Designing a minibinder against a Sphingobacterium PqqD family protein

The target was a PqqD family protein from Sphingobacterium.

Target sequence: MRTLRQDLVLRKVGDDYIMVDPGQGMVDLSKVHTLNETAAWLWENLTGKDVTVERVAGLLCERFEVTQERATSDALALIREFEVAGLFEA

Starting binder sequence: SVAAVKELARVAEITLDALDELTATGKLPDDGGMRNLKKLIFSIKVYAEAHPDEMTPEQVQEGLRLMREGLKEHGLDMDEIVAAN

Predicted complex (target, then binder):
């Protein structure tokens, strides 16, 4: 079971969104994460839910005109990016 | 004091909103330097909101100084921005 961290704060900066950990030092920008608009939208729609390939692919199909095969591939990539960025609860 | 920490967070929010408006209307470029400034100010805001009882006066003054200096590097006066809001 994978759930998104609920302690992170999101704000749009330019064409992207940034996420800040309120437990970091005041000016420690090394722990600022950048999400594009799609990733930020997924973040907001996945908060509080079990993050699975099926759920993410379903959201992508609802929002975008994509095939199920393409949505599944994109979902796998997005989940890996979230995992590498440390956005899941431990 | 808690009041000073809340003021730091308020100034940071006002400043971020002003920067977003200036870049959205094309009055300032939304380049890497501007985005770094926005990230810095947002980090200060988030920290102040999370630590209202724990920030020292020195930390509050440092946050204000960093925002003021960053804005000045972009030709902006923090006091004018805050006074307009």
């Amino acid at each position: 079971m994978r759930t998104l961290r609920q302690d992170l704060v999101l704000r749009k900066v330019g064409d992207d969104y940034i996420m800040v950990d309120p437990g970091q030092g005041m000016v420690d920008l090394s722990k600022v994460h950048t999400l594009n608009e799609t990733a930020a939208w997924l973040w907001e729609n996945l908060t509080g839910k079990d993050v699975t390939v099926e759920r993410v692919a379903g959201l992508l199909c609802e929002r975008f005109e994509v095939t199920q095969e393409r949505a599944t591939s994109d979902a796998l990539a997005l989940i890996r990016e979230f995992e590498v960025a440390g956005l899941f609860e431990a | 004091s808690v009041a000073a920490v809340k003021e730091l967070a308020r100034v940071a929010e006002i400043t971020l909103d002003a920067l977003d408006e200036l870049t959205a209307t094309g009055k300032l470029p939304d380049d890497g330097g501007m985005r770094n400034l926005k990230k810095l100010i947002f980090s200060i805001k988030v920290y102040a909101e999370a630590h209202p009882d724990e920030m020292t006066p020195e930390q509050v003054q440092e946050g204000l100084r960093l925002m003021r200096e960053g804005l000045k590097e972009h030709g902006l006066d923090m006091d004018e921005i805050v006074a307009a809001n």

Every structure and binding outcome here was predicted by computation, and none came from an assay.

The first variant combined L28V, S43T and K72S and was predicted to bind worse than the starting design. Binder S43, on helix 2, had grazed target V20, M26, L29 and V32, while the other two positions had no lasting contact. The variant could not be placed reliably on the target. Threonine's extra methyl may have fitted poorly, but its effect was not isolated.

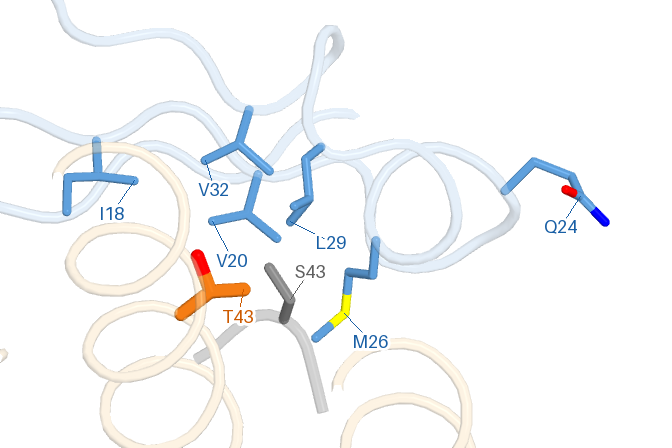
S43T is shown with the old side chain in gray, the new one in orange, and target residues including V20, M26, L29 and V32 in blue. Throughout, dashed lines are the polar contacts of just the one model drawn; the text goes by what most predictions agree on, which may be fewer bonds.

S43A alone underperformed in silico. Removing the hydroxyl beside that hydrophobic target patch left the binding mode uncertain. Alanine would ordinarily suit both a helix and such neighbors, so serine's light contacts did not explain the loss.

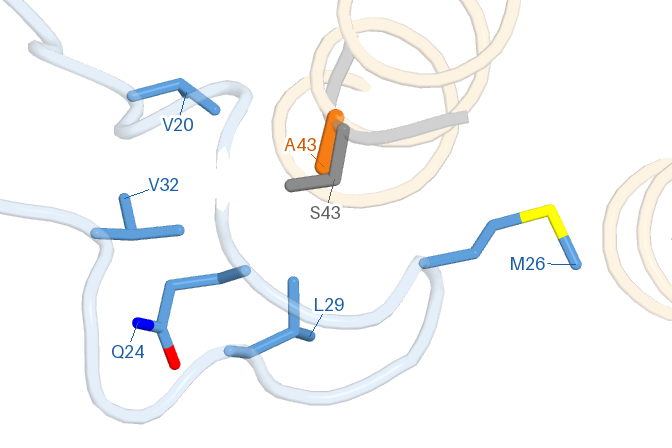
S43A appears beside target V20, Q24, M26, L29 and V32.

Q61E, on helix 3, scored about the same, and the starting design remained the incumbent. Neither glutamine nor glutamate engaged the target steadily, so the added charge presumably had little to act on.

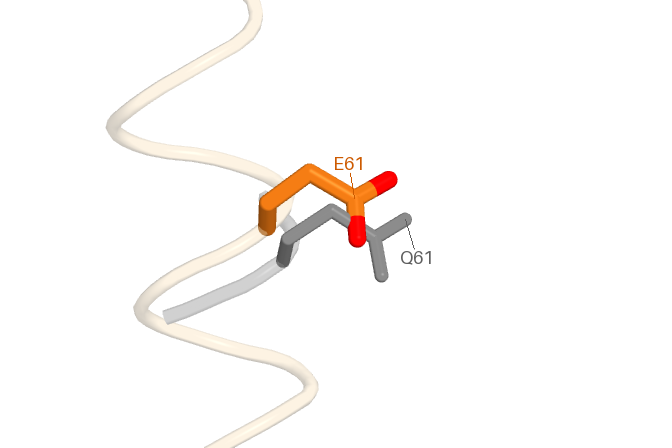
Q61E is shown with no target residue near enough to draw.

Together, L40V, F42W and E62M were inferior by the score. On helix 2, binder L40 had rested on target V27, and binder F42 had covered target strand residues V9, L10, R11, I18 and V20. Binder E62, on helix 3, had met target M26. No dependable complex emerged. Tryptophan may have been too bulky, although either accompanying change could also have hurt.

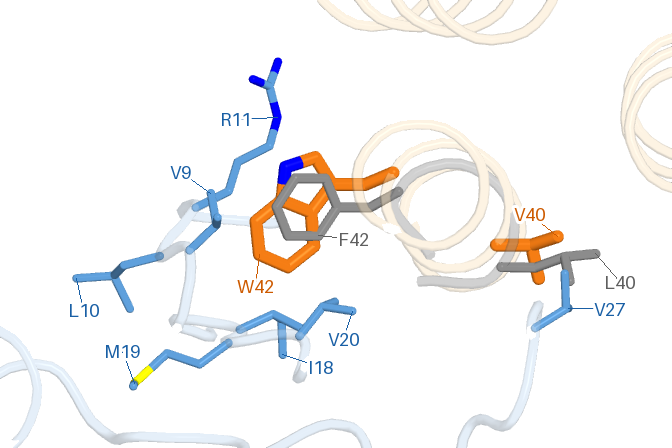
F42W and L40V are shown with target residues including V9, R11, I18, V20 and V27.

Worse binding was predicted for A24K, L28M and K72R. These positions, in helix 1, a loop and helix 3 respectively, had no steady contact with the target, yet the variant's placement became uncertain. The contacts offered no explanation.

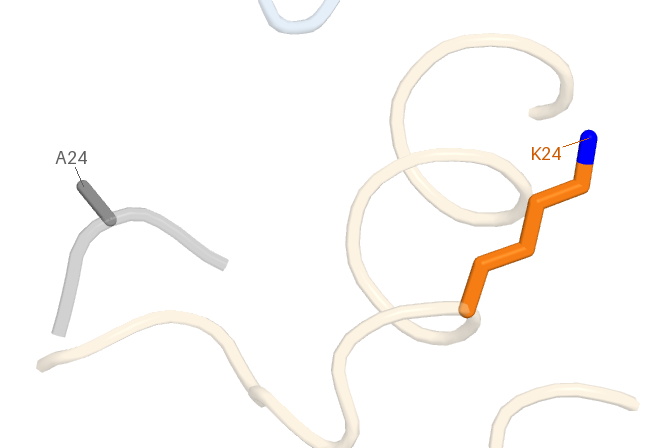
A24K is overlaid on the earlier design's pose, with no target residue within drawing range.

R35E with I44V underperformed in silico. Both positions lay on helix 2, where binder R35 had leaned on target V13 and binder I44 on target M26. The model found no convincing arrangement for the variant. A negative charge near target D15 and D16 may have been repelled, or the shorter valine may have covered less surface.

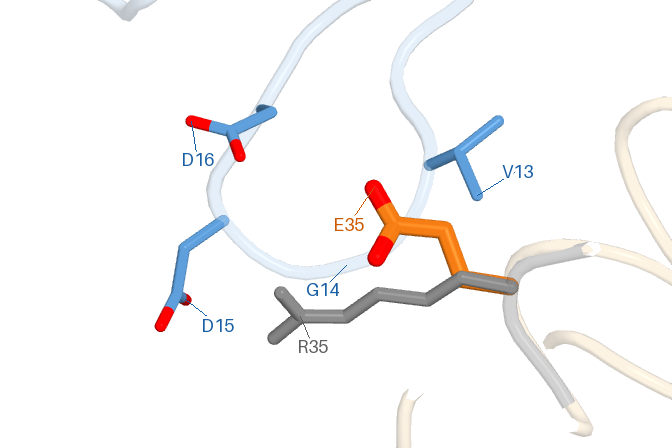
R35E appears with target V13, G14, D15 and D16.

The variant carrying R35F, F42Q and H51N was predicted to bind worse. Binder R35 had touched target V13, and binder loop residue H51 had brushed target P22. The new contacts could not be established, but trading the broadly packed ring of binder F42 for a polar amide seemed the likeliest cost.

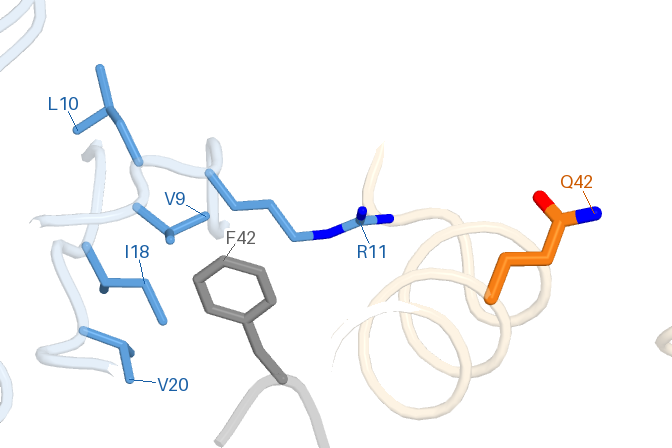
F42Q is overlaid on the earlier design's pose among target V9, L10, R11, I18 and V20.

K38F alone outperformed the starting design in silico and became the incumbent. On helix 2, the lysine had packed only against target V13, whereas phenylalanine reached target R11, V13 and I18. A flat, nonpolar ring probably covered these strand side chains better than a flexible, charged chain. Elsewhere, binder R35 gained a salt bridge to target D16, and binder K39 and L66 settled against target V32 and V27 respectively.

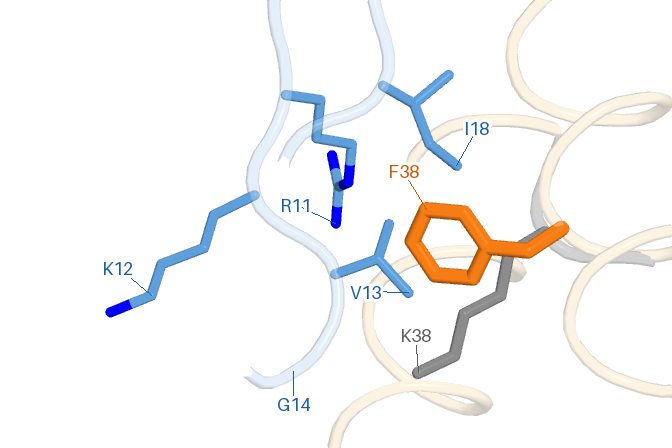
K38F is shown against target R11, K12, V13, G14 and I18.

E13R, Y47R and A50N together were far inferior by the score. In the incumbent, binder E13 on helix 1 formed a salt bridge with target R11. On helix 2, binder Y47 lay across target loop residues Q24, G25 and M26, and binder A50 skimmed target P22. The variant had no trustworthy placement, plausibly because it both set arginine against arginine and removed the ring covering that loop.

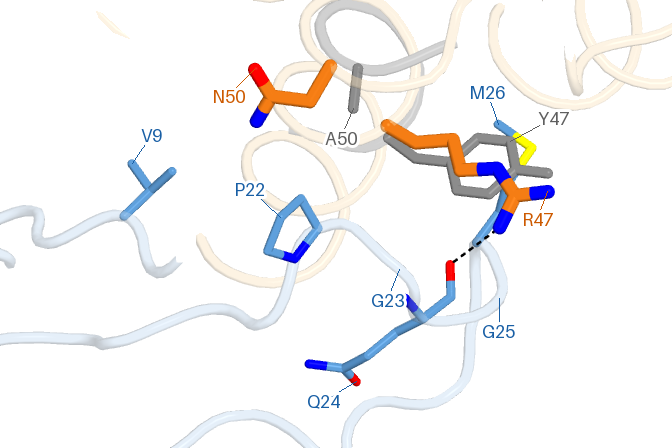
Y47R and A50N appear with target V9 and the loop from P22 to M26.

T15L with R35M was predicted to bind better, and both changes were carried forward. Binder M35 kept the contact with target V13 while giving up the salt bridge to target D16, suggesting that the bridge was dispensable. Binder K39 gained a hydrogen bond to target T34, and binder F38 lost touch with target R11. Binder position 15, on helix 1, had no steady contact before or after, but leucine could have helped the fold, so neither change could take sole credit.

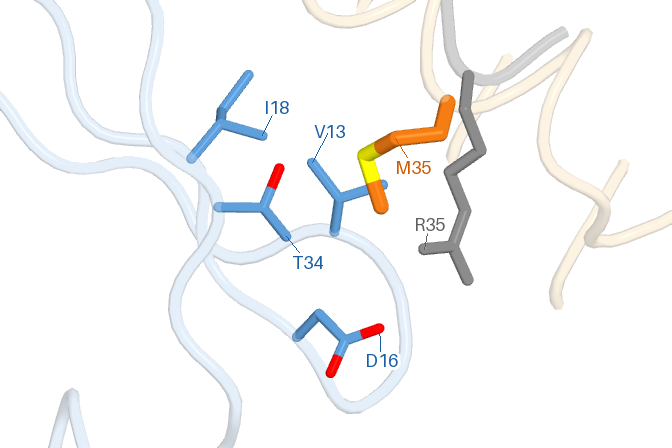
R35M is shown beside target V13, D16, I18 and T34.

L16Q with Q59W underperformed by a wide margin in silico. On helix 1, binder Q16 kept leucine's packing against target R11 and added a hydrogen bond to it. On helix 3, binder W59 turned a glancing contact with target M26 into a fuller one. However, binder Y47 lost target M26, and binder L66 lost target V27. The new contacts may have come at the expense of more useful packing on the target loop.

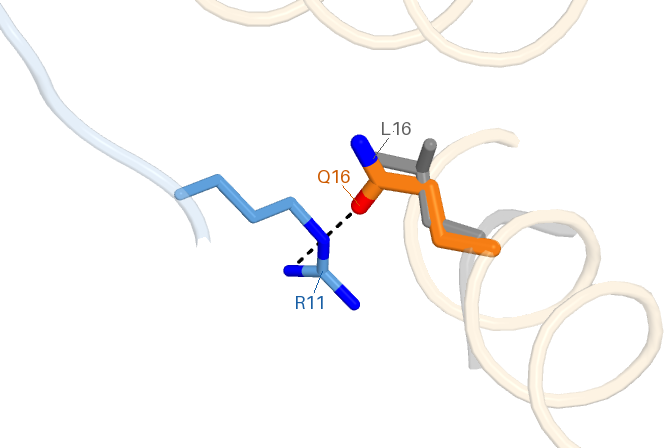
L16Q appears next to target R11.

Far worse binding was predicted for E13L with M35G. These changes removed the binder carboxylate paired with target R11 and a side chain resting on target V13, and the resulting complex was poorly defined. Glycine may also have loosened helix 2.

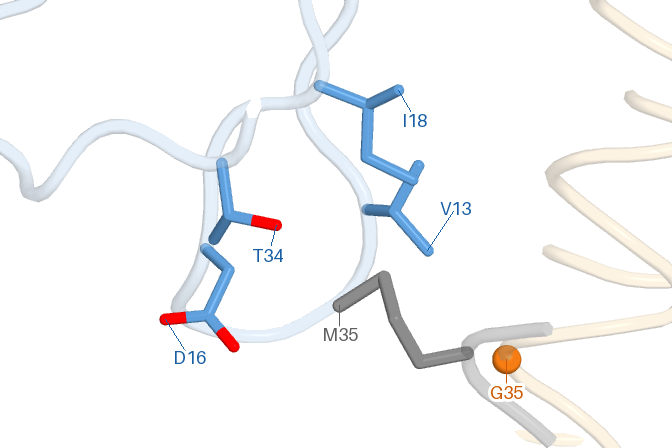
M35G is shown with target V13, D16, I18 and T34.

L16F with A50P was far inferior by the score. Binder F16 reached target V13 and I18 as well as R11, while binder P50 lost alanine's faint contact with target P22. Target R11 also lost its salt bridge to binder D20 and now lay near the like charge of binder K45. That poorer charge pairing, or proline's tendency to distort helices, may have outweighed the added packing.

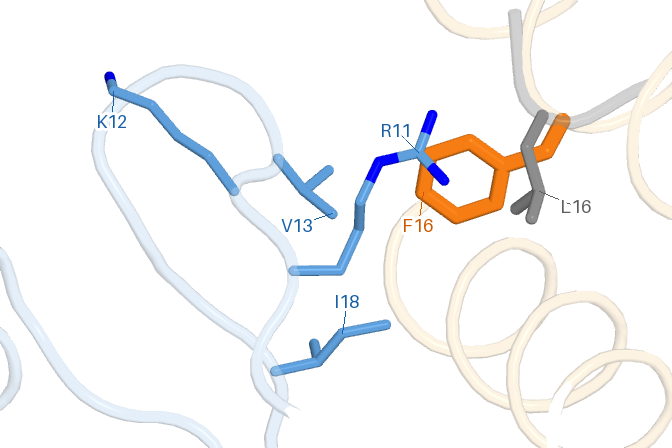
L16F appears among target R11, K12, V13 and I18.

S43L, V46M and Y47N, all on helix 2, were predicted to make binding much worse. Binder V46 had fitted against target V9, V20 and P22, between the light contacts of binder S43 and the loop-covering ring of binder Y47. No reliable binding mode remained. Crowding by two larger side chains and loss of the ring were both plausible causes.

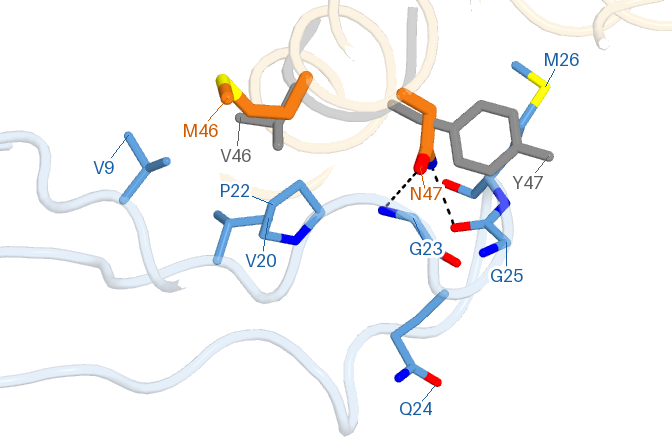
Y47N and V46M are shown with target V9, V20 and the loop from P22 to M26.

P29K left the score essentially unchanged and was not retained. This binder loop position made no persistent target contact with either side chain, consistent with the neutral result.

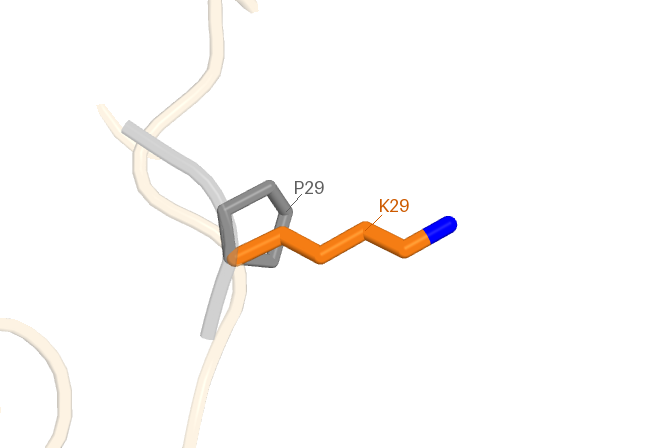
P29K is shown with no target residue close enough to include.

D17N, D30L and M35F together were superior by the score and formed the new incumbent. On helix 1, binder N17 replaced a salt bridge to target R11 with a hydrogen bond. Binder L30 brought a previously unengaged loop position onto target V13, and binder F35 spread from target V13 to D16, I18 and T34. Binder K39 lost its hydrogen bond to target T34. Broader nonpolar coverage probably helped, though no change was isolated. Phenylalanine at binder position 35 had also appeared in an inferior variant, where F42Q may have masked any benefit.

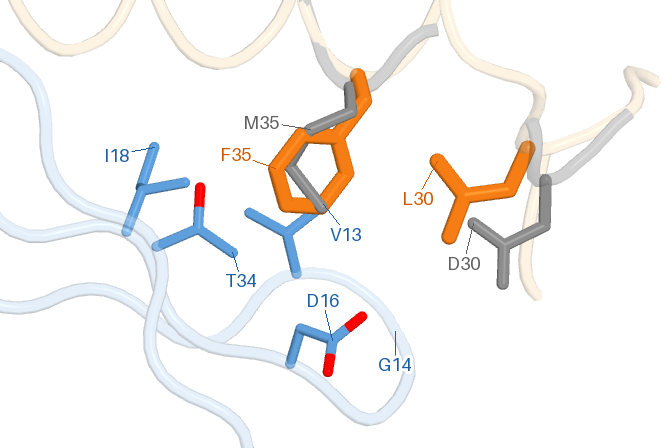
M35F and D30L appear against target V13, G14, D16, I18 and T34.

F42N with M55V greatly underperformed in silico. Binder F42 had spanned target V9, L10, R11, I18 and V20, whereas binder loop residue M55 had only brushed target M26. The variant could not be positioned with confidence, and losing the ring was the more likely cause.

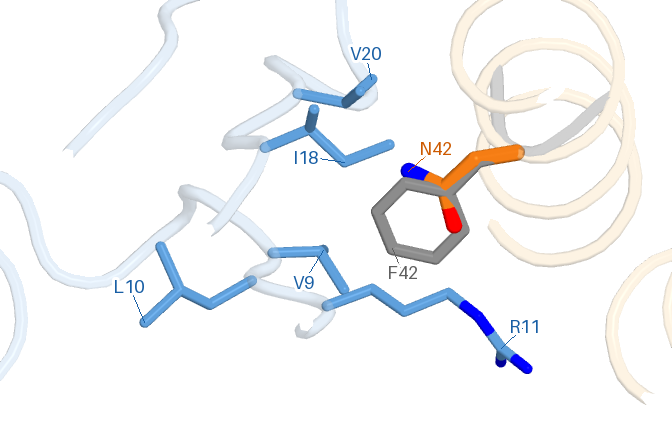
F42N is overlaid on the earlier design's pose beside target V9, L10, R11, I18 and V20.

L30I with F38I was predicted to bind worse, so the incumbent stood. Both original side chains had packed against target V13. Binder I38 still did, but binder I30 only grazed target V13 and G14. Since all these binder side chains were hydrophobic, shape probably mattered, with isoleucine's branch near the backbone perhaps fitting less well.

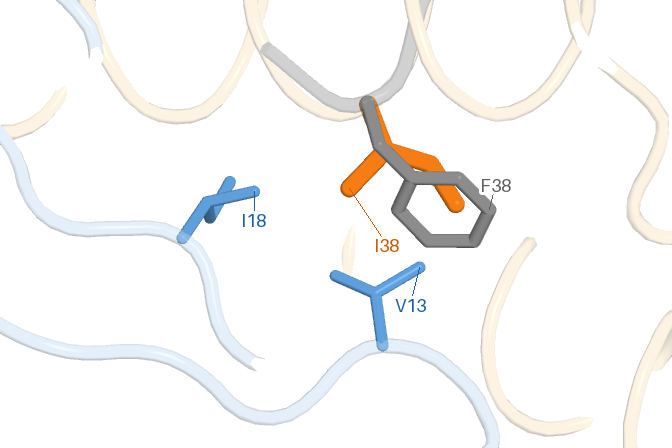
F38I is shown with target V13 and I18.

The best design carried T15L, D17N, D30L, R35F and K38F relative to the start. It was predicted to bind far better than the starting design, with moderate confidence in its modelled interface.

Final binder sequence: SVAAVKELARVAEILLNALDELTATGKLPLDGGMFNLFKLIFSIKVYAEAHPDEMTPEQVQEGLRLMREGLKEHGLDMDEIVAAN

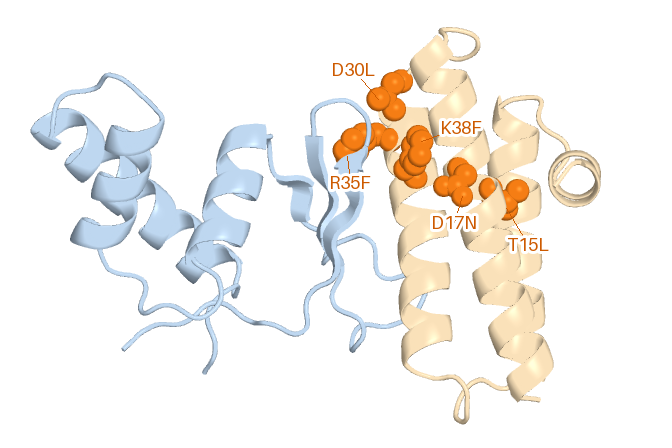
The whole final complex is shown with the target in pale blue, the binder in pale orange, and side chains differing from the start as orange spheres.

Overall, the predictions favored broad nonpolar coverage of the target's strands, mainly from helix 2. Binder F42 and V46 covered the region around target V9 and V20, while binder L30, F35 and F38 gathered around target V13, and binder K39 lay on target I18 and V32. Only K38F was shown to improve the score by itself. The target loop from Q24 to V27 was covered by the ring of binder Y47, the aliphatic binder residues L40, I44 and L66, and binder E62. Target R11 was met by acidic or hydrogen-bonding partners at binder E13, N17 and D20, with binder L16 alongside.

The predictions also favored keeping serine at binder position 43. On the weaker evidence of combined changes, they argued against replacing binder F42 or Y47, removing the acid at binder position 13, swapping binder L16, using isoleucine at binder positions 30 and 38, or putting glycine or proline into helix 2. New contacts did not pay when established ones around target R11, M26 and V27 were sacrificed in the variants that changed binder L16.